# Side-chain swaps in a minibinder for a MarR family regulator

The target is a MarR family winged helix-turn-helix transcriptional regulator from Burkholderiales.

Target sequence: MNDQAGSGHIDLRDQPGHLIRRAHQIAIAVFHHHLGREVTPIQYAVLRILQDSPGIDQVTLARQAALDTSTTADIAARLDAKGWIERQVLARGQRSLRLTPQGAAILAELVPAIRSVQAELLGRLADDEQAELLRLLRKFAGEDAAADE

Starting binder sequence: MTYRELRRQLNAILAFLEEEKRKVKRAYRNGDISERTFKRKMRILNIAIDESIEGFIPAEAGL

A model of the two together, with the target as the first chain:
């Protein structure tokens, strides 16, 4: 009774915000270990979105990346400066975004490193635990199959 | 701190870093630094810009 009433706090190890913070630190460290610091995780994600959906505008990109539009614009400017994406001004002044050939080549070069990141992040888990973790993370973030419908 | 306040802080950091890049470009153009030093300093500043954007977390993200 006294231990449970004395602090009033939930065990830190059972607080998802704490666990997510620690998991995020691990994910960033593993990403940089394999990919270096010339590309960031969100830059990689944006490149992958544009690979799968060439020609989308920045509002659509922001939605797909789950980012605000100002941050999406900052990222697009950085990728443009690297020569990895280009924009085409459309008739109404909207800008469509797509990979350049250099951007596509960089993304292809990253495939083995990304596979290593995936393996290292999940390597502490059995295969069924890996599948369950991914399912639960999608559900937590609101990205499960039902949300996509 | 609000999203707008965090955004202003990020924008100030980015503006500072872009100005530092302009200073490095001028120094190289003026012959004050070697090509090796120019590339090294530009790489450091570009990584700092990229990571400042990557690390931006709105106040209401609450993890």

None of these binders has been made or tested, so every structure and binding effect is a prediction.

## R7M

In the binder's first helix, Arg7 forms salt bridges with the target's Asp68 and Asp74, hydrogen-bonds to Thr71 and rests against Ser70. What happens when it becomes methionine?

Result: Predicted binding is much weaker, and the candidate cannot be placed reliably on the target. Methionine is long but uncharged, so it probably cannot satisfy this acidic, polar patch. The starting design remains the reference, the best design so far and the one each swap is made in and compared with.

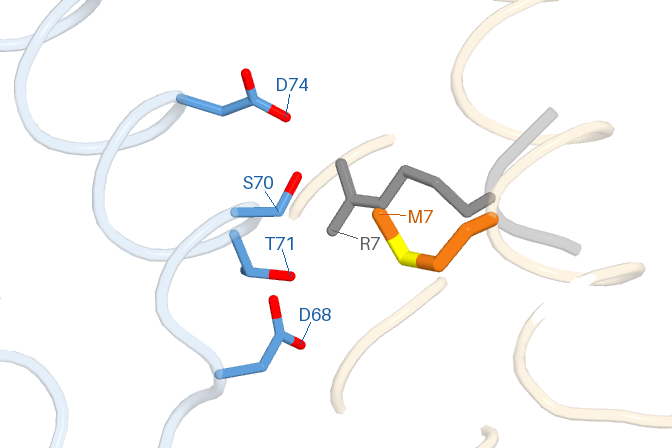
R7M, with the old side chain in gray, the new one in orange, and target residues Asp68, Ser70, Thr71 and Asp74 in blue. Dashes in these pictures mark polar contacts in a single prediction; a bond that most other predictions lack is treated as absent in the text.

## L14K

Binder Leu14, also in the first helix, only grazes the target's Asp74. How does lysine fare in its place?

Result: The swap is computed to be strongly unfavorable, leaving no dependable binding arrangement. A positive charge near an aspartate looks attractive, and leucine's slight contact does not explain so large a loss.

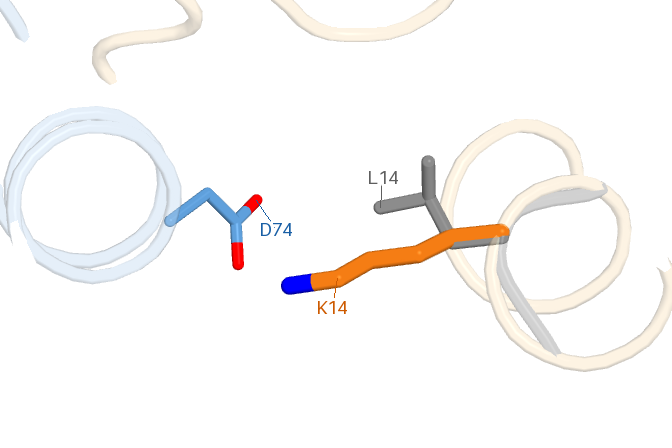
L14K near target Asp74, with the candidate overlaid on the reference's pose.

## L14S

What if the same Leu14, at the edge of target Asp74, becomes a small, polar serine?

Result: Predicted binding is far weaker, and the binder's position becomes uncertain. Again the contacts with the target offer no clear cause. Leu14 stays.

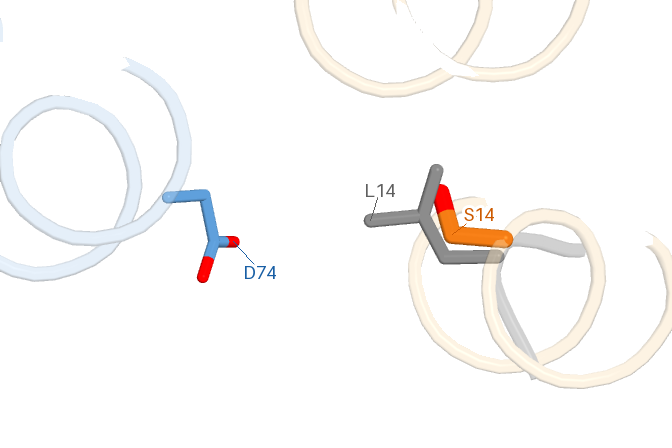
L14S beside target Asp74.

## I53L

Ile53, in the binder's second helix, lies against the target's Asp74, Ile75 and Arg78. What does its isomer leucine do here?

Result: This candidate has weaker predicted binding. Leu53 still meets Asp74 and Ile75 but loses Arg78, although binder Asn46 gains packing against that arginine. Since the two side chains are the same size, the site seems to prefer isoleucine's branching.

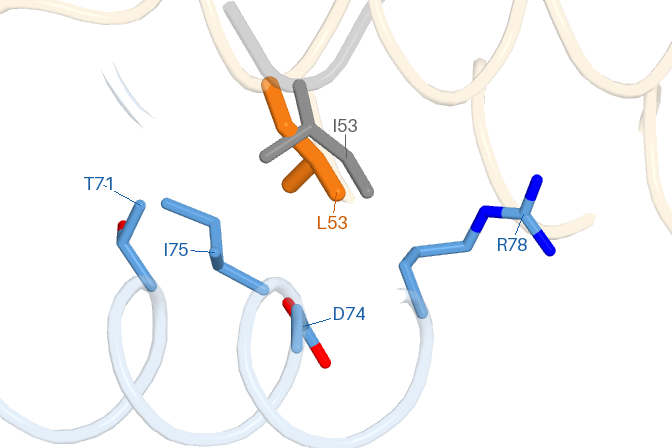
I53L among target residues Thr71, Asp74, Ile75 and Arg78.

## P58A

Binder Pro58 sits in the second helix and makes no lasting contact with the target. Does changing it to alanine matter?

Result: Predicted binding is stronger, and this candidate becomes the reference. Ala58 has no consistent contact either, but its neighbor Ile57 now nestles against the target's Ile42, Leu67 and Thr71. Proline interrupts a helix's backbone hydrogen bonds, so removing it may let this stretch settle onto a largely hydrophobic patch.

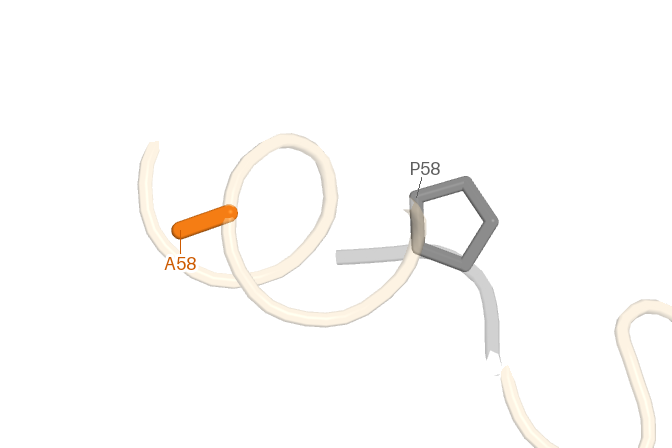
P58A, with the earlier binder overlaid on the new pose and no target residue near enough to draw.

## E51M

Glu51, in the binder's second helix, forms a salt bridge with target Arg37. What comes of trading it for methionine?

Result: Predicted binding is about the same, so the reference keeps Glu51. Met51 lies against the target's His32 and Thr40, while binder Phe56 gains contact with target Thr71 and binder Leu63 with target His24. The added packing plausibly offsets the lost salt bridge.

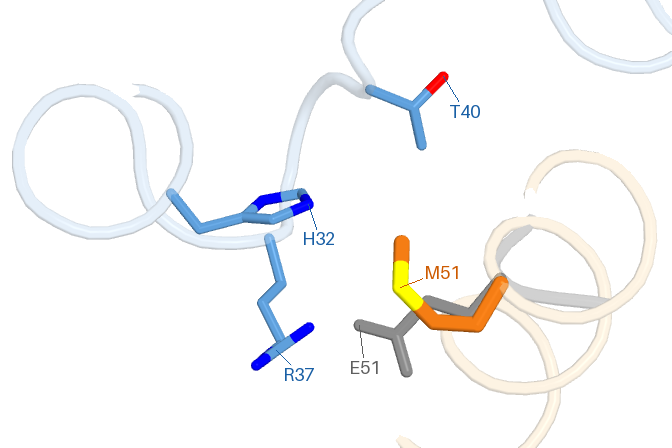
E51M with target residues His32, Arg37 and Thr40.

## E51L

And if leucine replaces Glu51, the partner of target Arg37?

Result: The change is computed to be unfavorable. Leu51 merely brushes Arg37. Shorter and less flexible than methionine, it apparently gives up the salt bridge without reaching anything that would compensate.

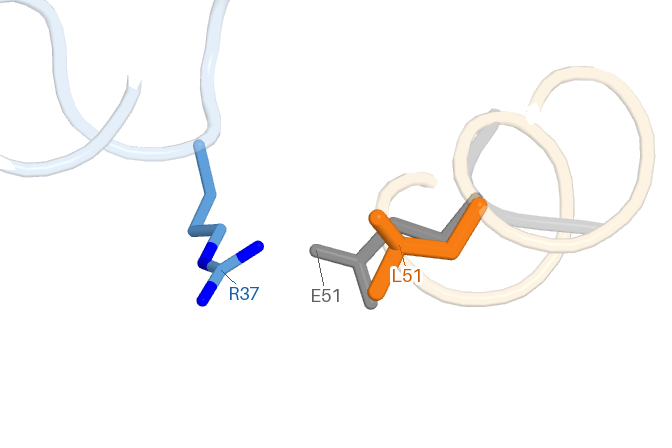
E51L next to target Arg37.

## D50G

From the second helix, binder Asp50 makes salt bridges with the target's Arg78 and Lys82 and a hydrogen bond with Gln43. What is the effect of glycine here?

Result: Predicted binding is much weaker, with no well-defined complex. Glycine has no side chain to engage these residues, which is the likely cause, and it may also loosen the helix.

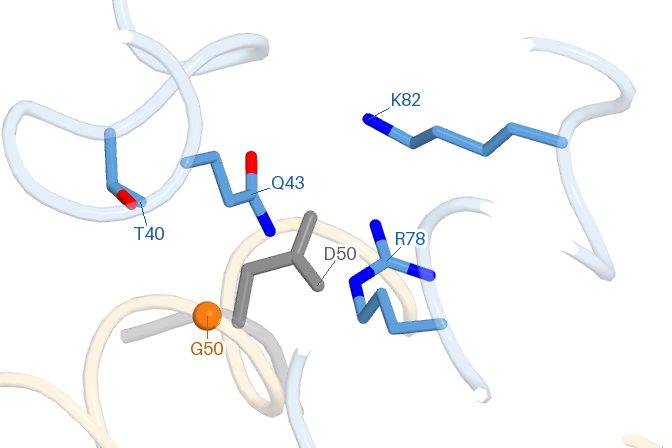
D50G with target residues Thr40, Gln43, Arg78 and Lys82.

## D50L

Leucine is branched like aspartate and sits comfortably in helices. How does it compare with Asp50 opposite the target's Gln43, Arg78 and Lys82?

Result: This swap is computed to be highly unfavorable, and no trustworthy placement emerges. Because a good helix former also fares badly, the loss probably comes from removing the carboxylate that pairs with this basic site.

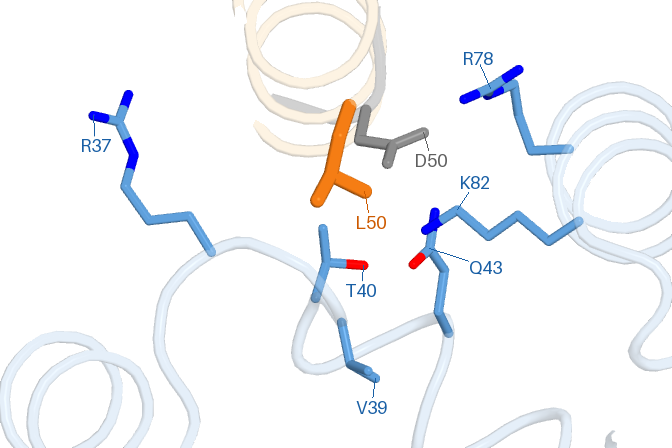
D50L overlaid on the reference's pose, with nearby target residues including Gln43, Arg78 and Lys82.

## F56N

Phe56, in the binder's second helix, lightly touches the target's Asp68 and Thr71. What follows when it becomes asparagine?

Result: Weaker binding is predicted. Asn56 makes no persistent contact, and binder Arg7 loses its salt bridge to target Asp68, though binder Leu63 gains contact with target His24. The aromatic ring may help seat the neighboring part of the interface despite its modest direct contact.

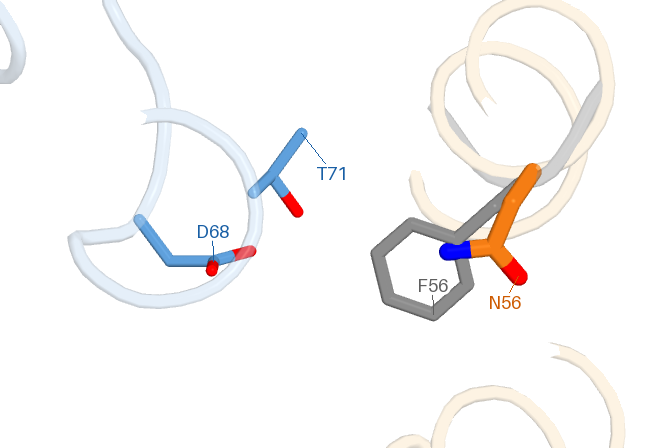
F56N near target Asp68 and Thr71.

## L14E

Binder Leu14 makes only glancing contact with target Asp74. What does a glutamate do at this first-helix position?

Result: Predicted binding is essentially unchanged, and the swap is not kept. Glu14 puts a negative charge near Asp74, while binder Asn46 gains a backbone hydrogen bond with target Arg78. These contacts do not explain why glutamate is tolerated when lysine and serine are not. Those two were tried without P58A, so the comparison is also imperfect.

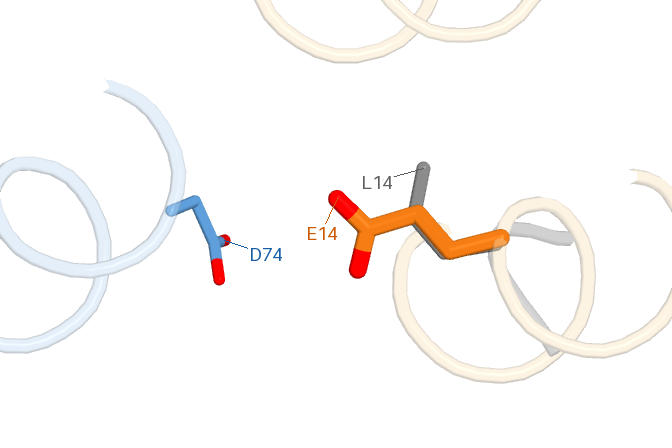
E14 replacing leucine (L14E) beside target Asp74.

## D50K

What happens if binder Asp50, which pairs with the target's Arg78 and Lys82 and hydrogen-bonds to Gln43, becomes lysine?

Result: Far weaker binding is predicted, and the candidate finds no reliable position. Lysine would bring a positive charge to an already positive site. Together with glycine and leucine, it points to a need for the acidic group at position 50.

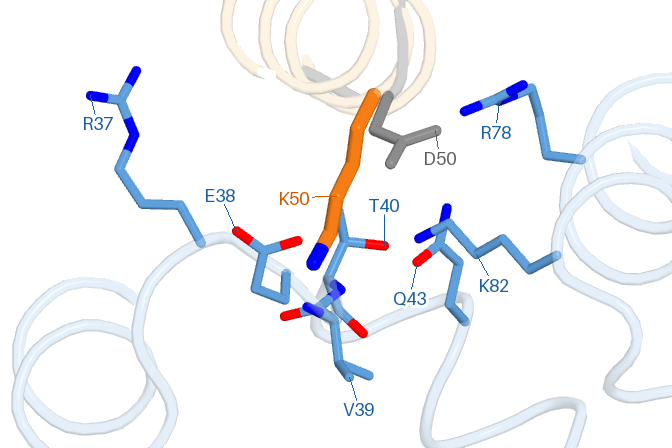
D50K overlaid on the reference's pose, with target residues including Glu38, Gln43, Arg78 and Lys82.

## E60Q

Glu60, late in the binder's second helix, lies close to the target's Asp68, which is also negative. How does glutamine perform there?

Result: The swap is computed to be favorable and joins P58A in the reference. Gln60 only skims the target's Asp68 and Thr71, but binder Phe56 now presses against target Thr71, and binder Leu63 against target His24. Glutamine keeps glutamate's size without its charge, so relief of repulsion probably lets this end of the binder sit more snugly.

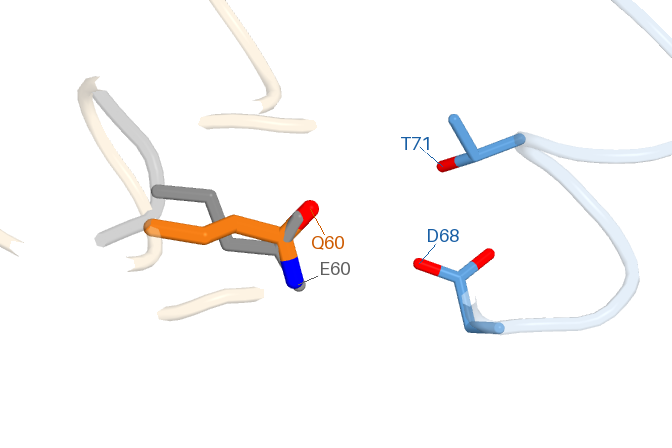
E60Q with target Asp68 and Thr71.

## A58F

In the current reference, Ala58 of the binder's second helix just reaches target His24. What does the much larger phenylalanine bring?

Result: Predicted binding is weaker, so alanine stays. Phe58 does lie against His24, but binder Leu63 loses its own contact with that histidine. The ring seems to displace an existing interaction, with a net cost.

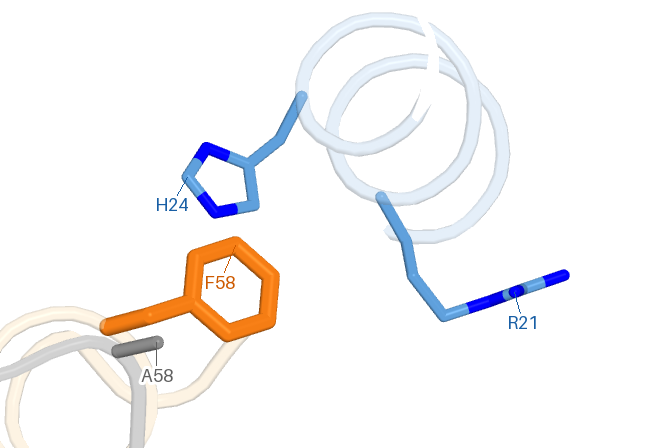
A58F near target Arg21 and His24.

## R7T

Binder Arg7 engages the target's Asp68, Ser70, Thr71 and Asp74. How does threonine, which can also form hydrogen bonds, do in its place?

Result: The replacement is computed to be very unfavorable, and the bound arrangement is no longer clear. Threonine is short and neutral. As neither its polarity nor methionine's length suffices, the site likely depends on arginine's combination of reach and positive charge.

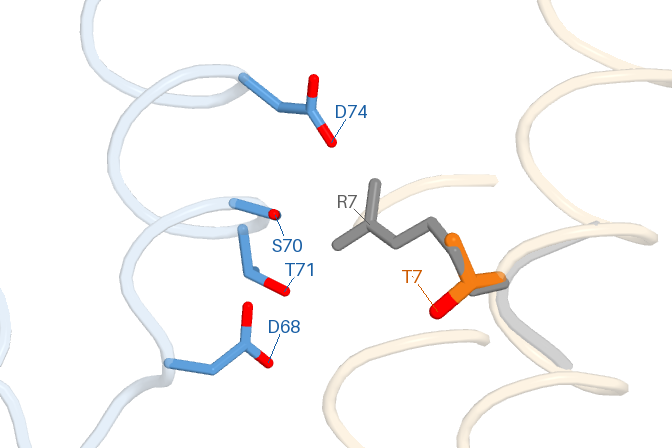
R7T overlaid on the reference's pose, with target Asp68, Ser70, Thr71 and Asp74.

## I53S

In the reference, binder Ile53 rests on the target's Asp74 and Ile75. What if serine takes this spot in the second helix?

Result: Predicted binding becomes much weaker. Ser53 retains only a faint contact with Ile75, and binder Phe56 loses its packing against target Thr71. Serine probably leaves a gap where nonpolar bulk is needed, which fits the milder loss seen with leucine.

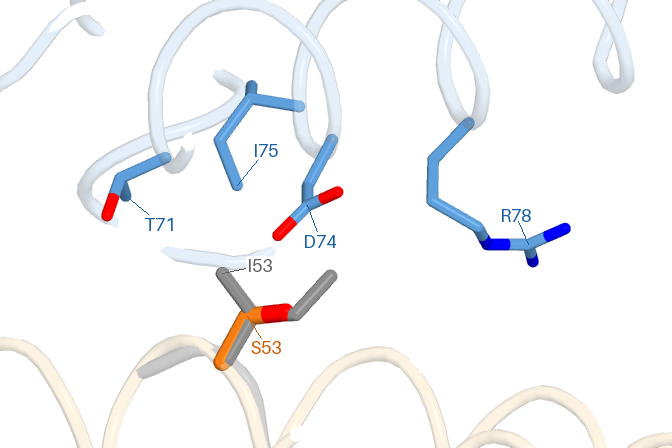
I53S among target residues Thr71, Asp74, Ile75 and Arg78.

## I49L

Ile49, in the binder's second helix, leans on target Arg78. Does a switch to leucine make a difference?

Result: Stronger binding is predicted, and I49L is carried into the reference alongside P58A+E60Q. Leu49 leans on the same arginine, so the contacts do not account for the gain. A subtly closer fit or leucine's greater tendency to form helices could contribute.

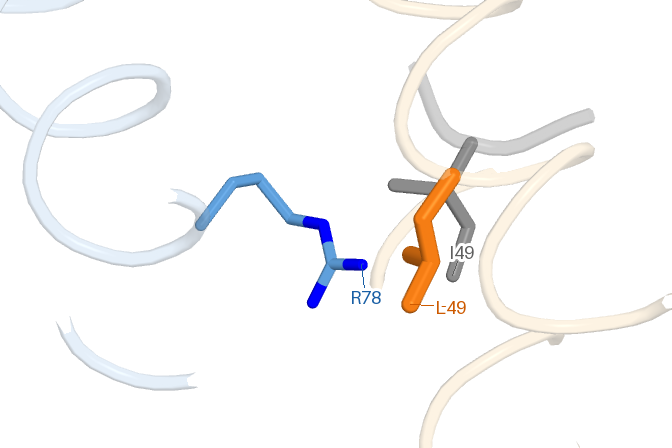
I49L against target Arg78.

## K39R

Binder Lys39, in the second helix, has no sustained contact with the target. What does arginine change?

Result: The swap is computed to be roughly neutral and is not adopted. Arg39 likewise makes no regular contact, and keeping the same charge outside the interface presumably alters little.

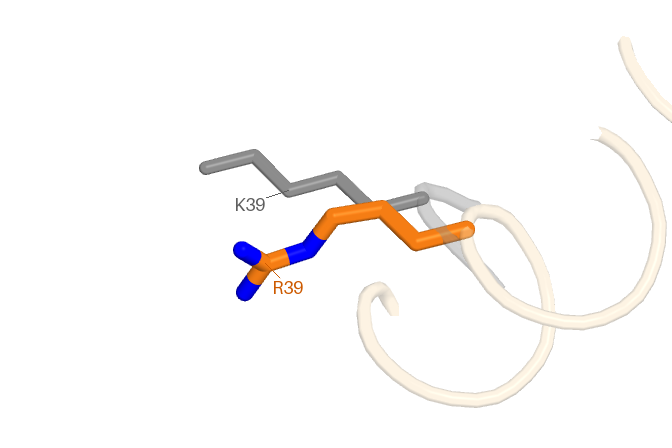
K39R, with no target residue close enough to be shown.

## The design with I49L+P58A+E60Q

The best design overall carries I49L+P58A+E60Q. Its predicted binding is much stronger than that of the starting binder, and its interface is modelled with confidence.

Final binder sequence: MTYRELRRQLNAILAFLEEEKRKVKRAYRNGDISERTFKRKMRILNIALDESIEGFIAAQAGL

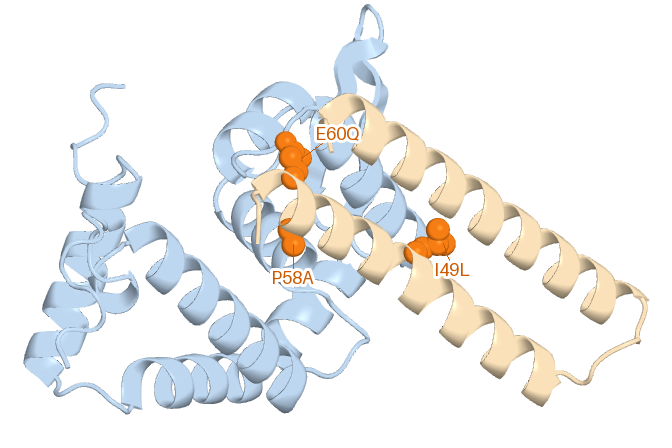
The whole final complex, with the target in pale blue, the binder in pale orange and the side chains of I49L+P58A+E60Q as orange spheres.

## What does this target want from a binder?

The predictions favor two charged anchors on the binder: a long, positive Arg7 for the target's Asp68 and Asp74, and an acidic Asp50 for its Gln43, Arg78 and Lys82. They also favor a nonpolar side chain at binder position 53, with isoleucine the best of those tried, against target Asp74, Ile75 and Arg78. Other modelled contacts, such as binder Tyr3 with target Asp68 and binder Glu54 with target Thr40 and Ile42, are not probed by any swap.

Around these anchors, the computed gains come from modest changes in the binder's second helix: leucine at 49, a small helix-forming alanine at 58 and a neutral glutamine at 60. The last two accompany closer packing by nearby binder residues, with Phe56 on target Thr71, Ile57 on target Ile42, Leu67 and Thr71, and Leu63 on target His24.

The predictions argue against removing either anchor's charge, shrinking Ile53 or Phe56 to a polar residue, placing proline or a bulky ring at 58, or leaving an acid at 60 beside target Asp68. Binder position 51 accepts glutamate or methionine but does worse with leucine. Position 14 accepts leucine or glutamate and does poorly with lysine or serine, a reminder that a residue with little target contact is not necessarily free to change.